User: The target is immunity protein Imm1 from Saccharopolyspora, possibly just one domain of it: MATKTRTVVTALFGKDRRFASDMIGVRELIRDGLGQERIRGVCFYVWDRPHDMSTDDRPGHQLRVNVDESAAWGAINFVEEGEGGGVWDTHNPEPPANVPTVWFDATTPTPFERSAVLPIDAIHDAVAEFCRTGRRPECLQWQGARWF

The starting design is a 68-residue minibinder: SEVEKLLEIKKSVKKIDSYSIEELKELIRKIKKLPGLDKTLYMIALVYAKKKIKALGGDESELKDVEQ

Predicted starting complex, target first:
């Protein structure tokens, strides 16, 4: 007998948090939330409960997504603990010469590599897949990240 | 002070390739003592440090020392 496991998506916008427990709510978080915070982007977590950061218990991953000023482009950093884990950025195998800047963190400043920047529809699809599966999305390409 | 914490993470990640296993363990212990919000900021450094321990030939017992 399959037991329905509760799945809660947490989206962190700076210090503010929002939650969704179904894909309708997830799609609203993606549509309405990406671009609201471009300094550090939005962090997403998939867990069996809200990620409230009040204890040491936490999800073993973090997906950070940001978009450019026009919101036509974006990039994702994904970090995952444990066996097979790591740190990755999205990979665009053929980035345009004039791809706009997407910030990992504008205050340090730390841009995503130009080769990490993809059209926004691909970014939306990847974030939706992550929110559905809790795993690194397979609908786009990834490269190893090392830019701290 | 968030900027300072992020710059510290950036420095730590840049130095990870030069750290010994014991220095990597000490970095992990420092991260684990941070409050929950700060741990989220440092998660990348934590993952890099653990992967570097394994690359240097650390075994599961080395990781258990720091995973509490």
């Amino acid at each position: 007998m399959a037991t329905k496991t509760r799945t809660v998506v947490t989206a962190l916008f700076g210090k503010d948090r929002r939650f969704a427990s179904d894909m309708i709510g997830v799609r609203e978080l993606i549509r309405d939330g990406l671009g609201q915070e471009r300094i550090r982007g939005v962090c997403f977590y998939v867990w069996d409960r809200p990620h409230d950061m009040s204890t040491d218990d936490r999800p073993g991953h973090q997906l950070r997504v940001n978009v450019d000023e026009s919101a036509a482009w974006g990039a994702i950093n994904f970090v995952e603990e444990g066996e097979g884990g790591g740190v990755w950025d999205t990979h665009n195998p053929e980035p345009p010469a004039n791809v706009p800047t997407v910030w990992f963190d504008a205050t340090t400043p730390t841009p995503f590599e130009r080769s990490a920047v993809l059209p926004i529809d691909a970014i939306h699809d990847a974030v939706a897949e992550f929110c559905r599966t809790g795993r690194r999305p397979e609908c786009l390409q990834w490269q190893g990240a090392r830019w701290f | 002070s968030e900027v300072e914490k992020l710059l510290e993470i950036k420095k730590s990640v840049k130095k990870i390739d030069s750290y010994s296993i014991e220095e990597l363990k000490e970095l992990i212990r420092k991260i684990k003592k941070l409050p929950g919000l700060d741990k989220t900021l440092y998660m990348i450094a934590l993952v890099y440090a653990k992967k570097k321990i394994k690359a240097l030939g650390g075994d599961e017992s080395e990781l258990k020392d720091v995973e509490q």

Where does it sit?

Reply: Binder helix 3 lies across the target's strands, with M43, I44 and V47 covering a patch around target V79 and V87. Helix 1 reaches target loop residues T108 and F148. All structures here are modeled, and every effect on binding is a prediction drawn from them, not a measurement. Each round mutates the incumbent, the best binder so far.

User: Round 1 is L6P/V47I. Binder L6 rests on target T108, and V47 on target V79, E81, G86 and V87. Stronger or weaker?

Reply: Far weaker, by prediction. No reliable bound arrangement emerges. Proline may disrupt helix 1, or isoleucine may crowd the patch, but the pair cannot be separated.

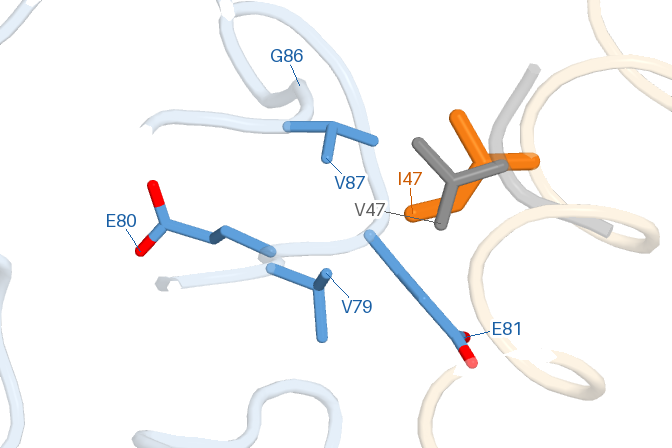
V47I near target V79, E81, G86 and V87, with the old side chain gray, the new one orange and target residues blue. Throughout, dashed lines are the polar contacts of just the one model drawn; the description keeps to bonds found in a majority of the models.

User: Round 2 is V3A, where the helix 1 valine grazes target T107. How does it stack up?

Reply: Roughly level in predicted binding, so it is not kept. Alanine settles against T107 while binder L7 and K10 lose contacts, suggesting that the valine contributes little.

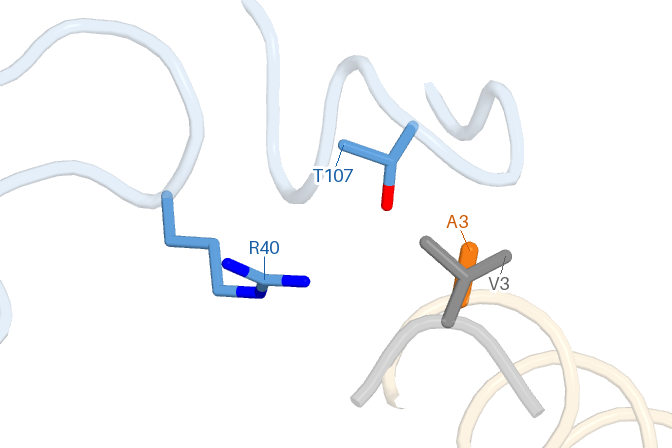
V3A with target R40 and T107.

User: Round 3 is K10R. This helix 1 lysine leans on target F148. Is binding worse?

Reply: No, it is expected to be about the same, and the incumbent stays. Arginine only brushes target D105 and T108, while binder Y48 picks up F148, which may compensate.

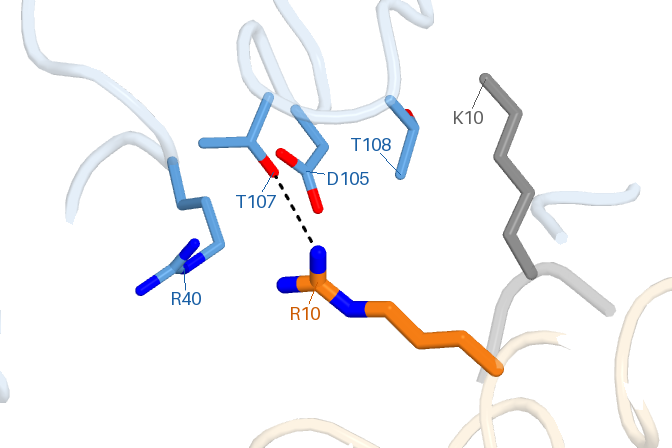
K10R near target D105 and T108, with the old binder laid onto the new pose.

User: Round 4 is I44E, in helix 3, where isoleucine covers target V79, V87 and F104. A stronger or a weaker candidate?

Reply: Neither; it is modeled as equivalent and not retained. Glutamate still touches both valines, reaches target W147, hydrogen-bonds to target Q62 and forms a salt bridge with target R64. Those polar partners probably offset the cost of putting a charge beside hydrophobic residues.

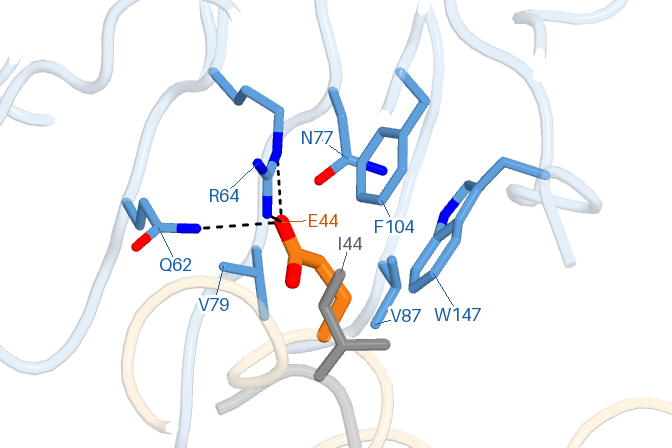
I44E among target Q62, R64, V79, V87, F104 and W147.

User: Round 5 is V47R/K51F. Binder V47 sits on the patch around target V79, while K51 lies along target G85 and G86, hydrogen-bonding to the G85 backbone. How does it compare?

Reply: Far behind in the predictions, with no dependable placement on the target. Arginine may be too large for the valine's space, and phenylalanine cannot make the lysine's side-chain hydrogen bond. Either could be responsible.

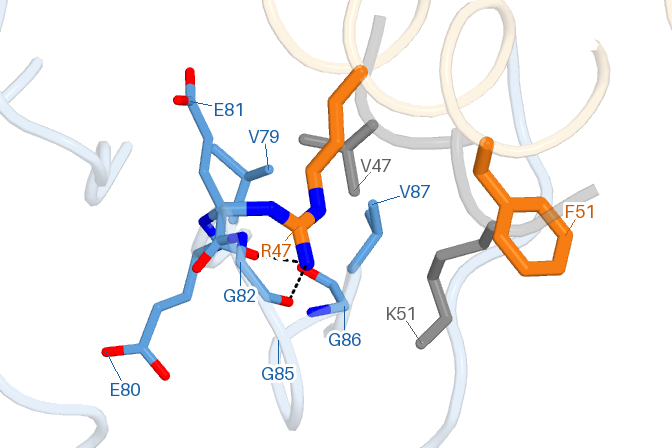
V47R/K51F by target V79, E81, G85, G86 and V87.

User: Round 6 is V3S/E60D. Binder V3 skims target T107, and E60 in helix 4 has no lasting contact. Does it bind worse?

Reply: No, predicted binding is about the same, so neither is adopted. Serine lightly touches target R40, T107 and T108, and aspartate finds no partner. Both positions look peripheral.

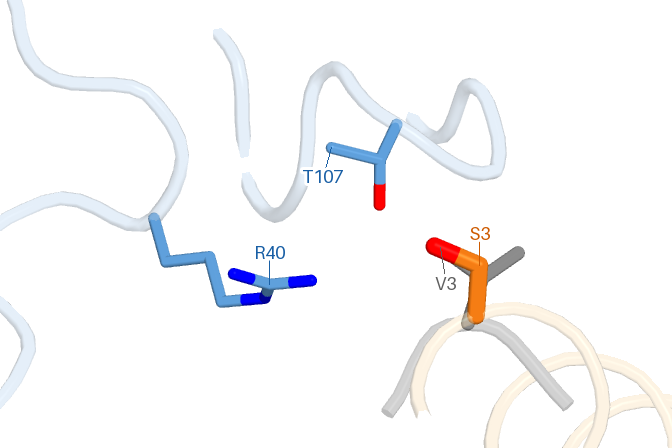
V3S with target R40 and T107.

User: Round 7 is T40P/L46H, both in helix 3. Binder T40 grazes target Y45, M53 and Q62, and L46 grazes target R58 and E81. Stronger or weaker?

Reply: Stronger, the models suggest, and this becomes the incumbent. Proline nestles against target M53, its backbone hydrogen-bonding to Q62, while histidine hydrogen-bonds to R58. Proline suits the first turn of a helix and may steady this one, though the round cannot divide the credit.

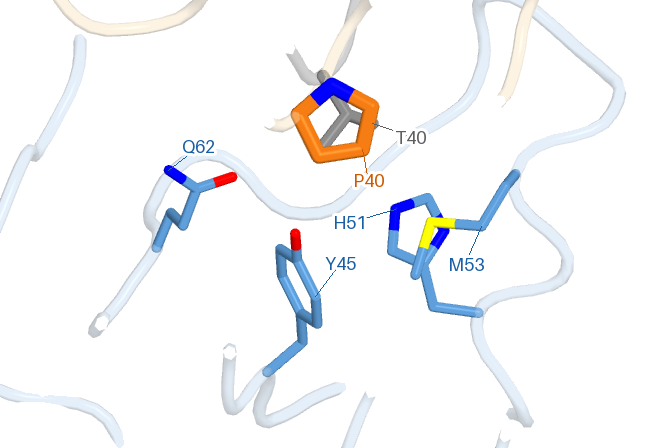
T40P with target Y45, H51, M53 and Q62.

User: Round 8 is L41G. This helix 3 leucine presses against target R40. Where does the variant stand?

Reply: Behind the incumbent in predicted binding. Glycine scarcely reaches target R64, and although binder D38 gains a salt bridge with target R17, L37 leaves target K15. Glycine likely costs both packing and helix stability.

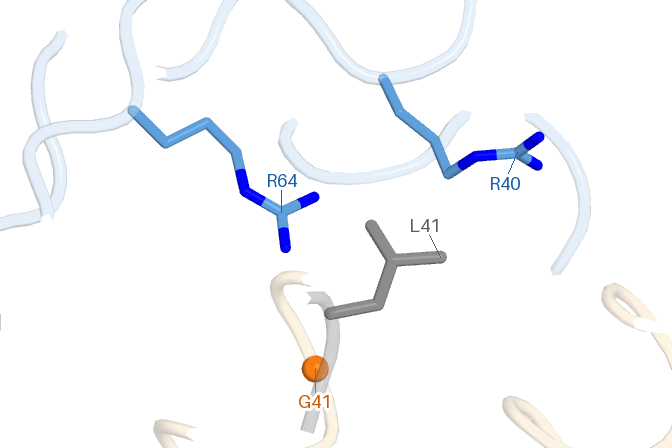
L41G with target R40 and R64.

User: Round 9 is L37G/K39V, in the loop before helix 3. Binder L37 touches target K15, and K39 now has no steady partner. Is this a worse binder?

Reply: No, it is computed to bind about as well, and the incumbent holds. Glycine gives up K15 while valine meets target M53, possibly an even trade.

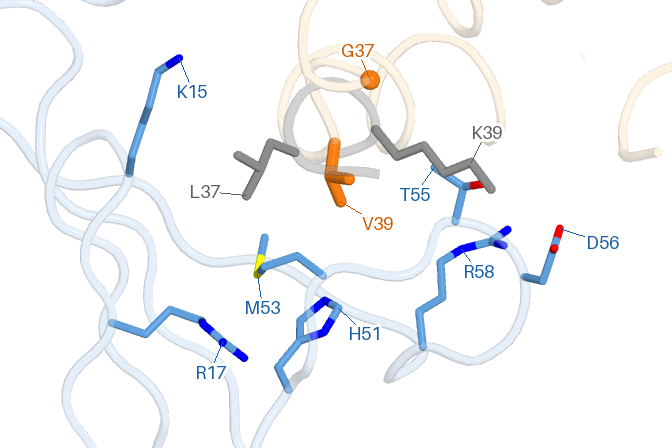
L37G/K39V near target K15, R17, M53 and D56.

User: Round 10 is K10E/L37F. Binder K10 now hydrogen-bonds to target T110, and L37 rests on target K15. Stronger or weaker?

Reply: Weaker, by prediction, so both are dropped. Glutamate pairs with target R40 and touches target T108, but sits close to the negative charge of target D105. Phenylalanine finds no stable contact. Repulsion is a plausible cause, though neither mutation is isolated.

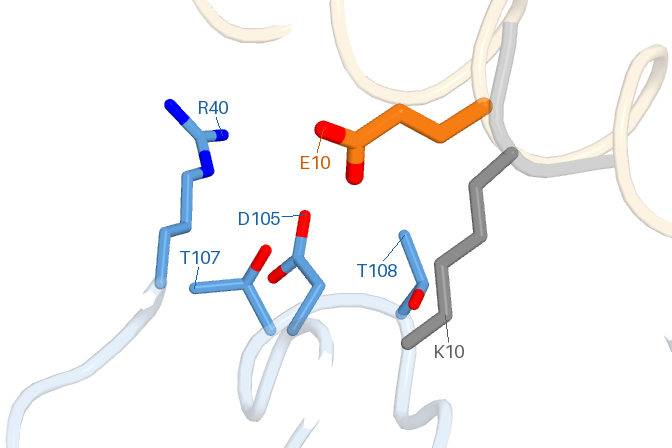
K10E near target R40, D105 and T108, with the old binder laid onto the new pose.

User: Round 11 is K39H, replacing the loop lysine that lacks a steady partner. How does it stack up?

Reply: Ahead in modeled binding, making it the new incumbent. Histidine lies against target D105 and hydrogen-bonds to it. Binder P40 gains target R64 and F104, and binder E2 pairs with target K15, while binder H46 loses its bond to target R58 and L37 loses K15. The compact polar ring probably anchors the loop better than a flexible lysine.

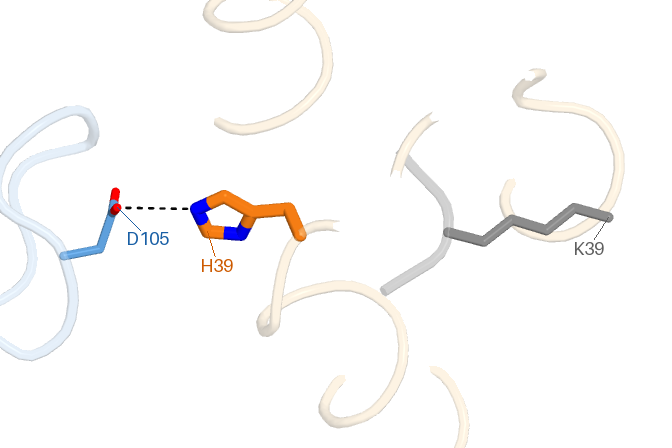
K39H with target D105, the old binder laid onto the new pose.

User: Round 12 is V47T/Y48W. Binder V47 contacts target V79, G86 and V87. Y48 contacts target V87 and F148 and hydrogen-bonds to the backbone of target A145. Is binding worse?

Reply: Yes, it is predicted to be far worse. Threonine keeps only V79, tryptophan lies against V87, A145 and F148 without the hydrogen bond, and binder H39 loses target D105. A hydroxyl on the hydrophobic patch may be costly, but this round alone cannot assign blame.

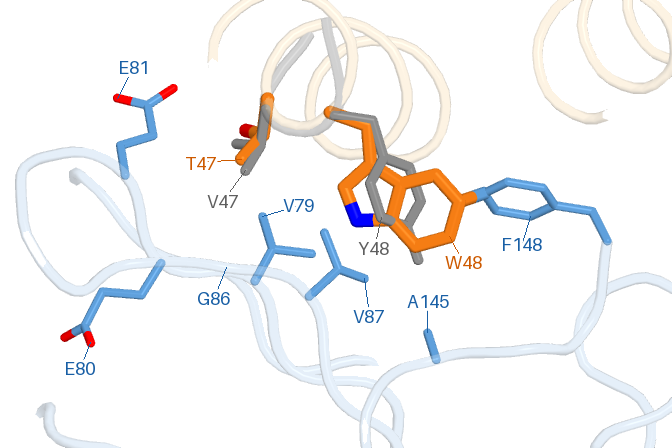
V47T/Y48W among target V79, G86, V87, A145 and F148.

User: Round 13 is Y48F, removing the hydroxyl from the tyrosine that bonds to target A145 and touches target V87 and F148. Stronger or weaker?

Reply: Neither; it seems equivalent in the models, and tyrosine stays. Phenylalanine retains only V87, so the hydrogen bond appears dispensable.

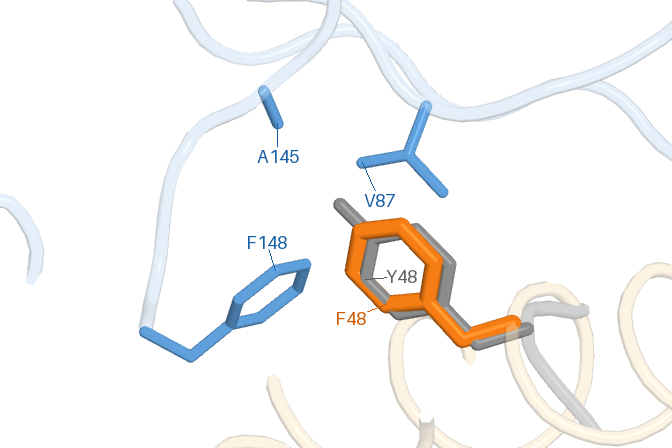
Y48F with target V87, A145 and F148.

User: Round 14 is Y48W alone, replacing the same tyrosine beside target V87, A145 and F148. How does it compare?

Reply: Roughly level in predicted binding, leaving the incumbent in place. Tryptophan spreads over all three, so this position seems to accept various aromatic rings. That points to V47T, alone or in combination, as the problem in round 12.

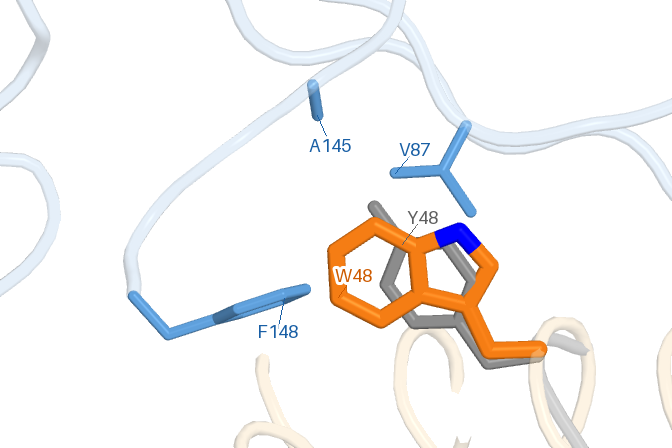
Y48W with target V87, A145 and F148.

User: Round 15 is I21K/H46L. Neither binder I21, in helix 2, nor H46 now holds a steady target contact. Does it bind worse?

Reply: No, it is predicted to bind better and becomes the incumbent. Neither new residue engages the target. Binder V47 regains target E81, while Y48 loses its bond to target A145. The contacts do not explain the gain, which might come from the binder's own fold.

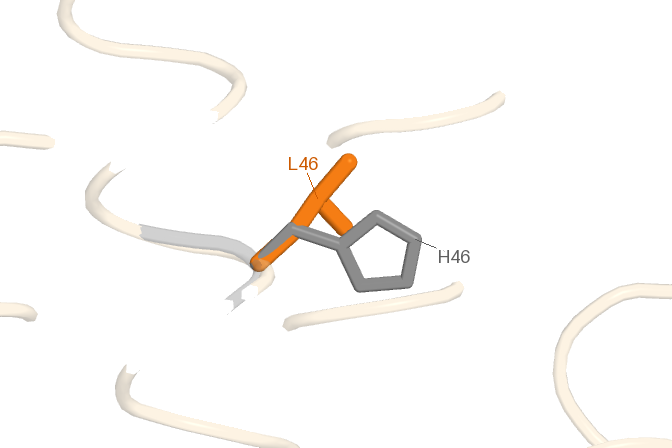
H46L, with no target residue close enough to be drawn.

User: Round 16 is L56G/E67L. Binder L56 in helix 3 and E67 in helix 4 both lack stable target contacts. Stronger or weaker?

Reply: Far weaker, the predictions say, so it is rejected. Glycine has no partner, leucine just brushes target D56, and the binder shifts. Its K10 moves toward target D105, while E2 loses target K15 and L6 loses target T108. The mutations may disturb the helices that position the interface, though their separate effects are unknown.

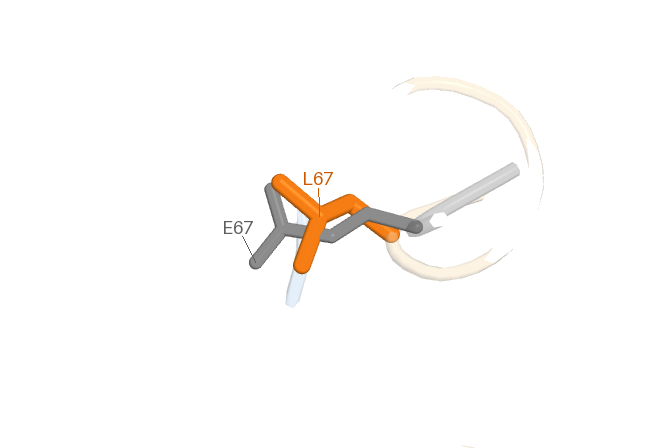
E67L, with the old binder laid onto the new pose and no target residue close enough to be drawn.

User: Which design is best overall?

Reply: The round 15 design, with a confidently modeled interface and far better predicted binding than the start. It carries I21K, K39H and T40P, with position 46 back to leucine: SEVEKLLEIKKSVKKIDSYSKEELKELIRKIKKLPGLDHPLYMIALVYAKKKIKALGGDESELKDVEQ

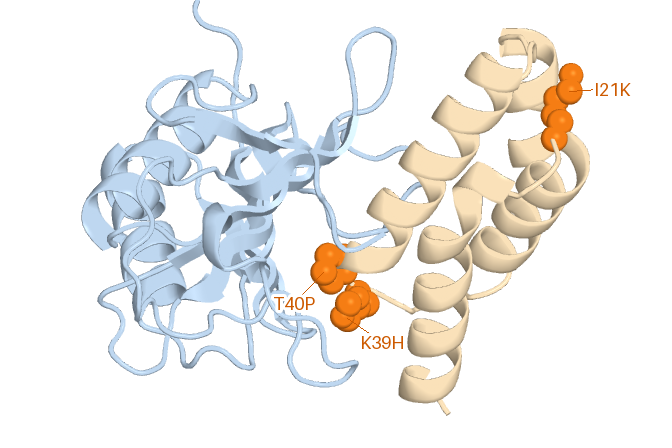
The final complex, with the target pale blue, the binder pale orange and side chains that differ from the start as orange spheres.

User: What does this target want from a binder?

Reply: The predictions favor a largely hydrophobic helix 3 face, with binder M43, I44 and V47 over the patch around target V79 and V87. Valine looks safest at 47, although its replacements all come paired with other mutations. Position 44 tolerates glutamate, which finds polar partners, and 48 accepts any of the aromatics tried. Binder L41 lies against target W147, while K50 pairs with target E81 and K51 bonds to the target G85 backbone.

At the start of that helix, the models favor histidine at 39 for target D105, and the best design has proline at 40 against target C43, R64 and F104. Helix 1 adds leucines at 6 and 7 on target T108, V13 and K14 on target F148, and lysine at 10 by target T110.

The predictions argue against glycine at 41 and, less certainly because the mutations are paired, against polar or bulkier residues at 47, negative charge at 10, and mid-helix proline or added helical glycine, even away from the interface.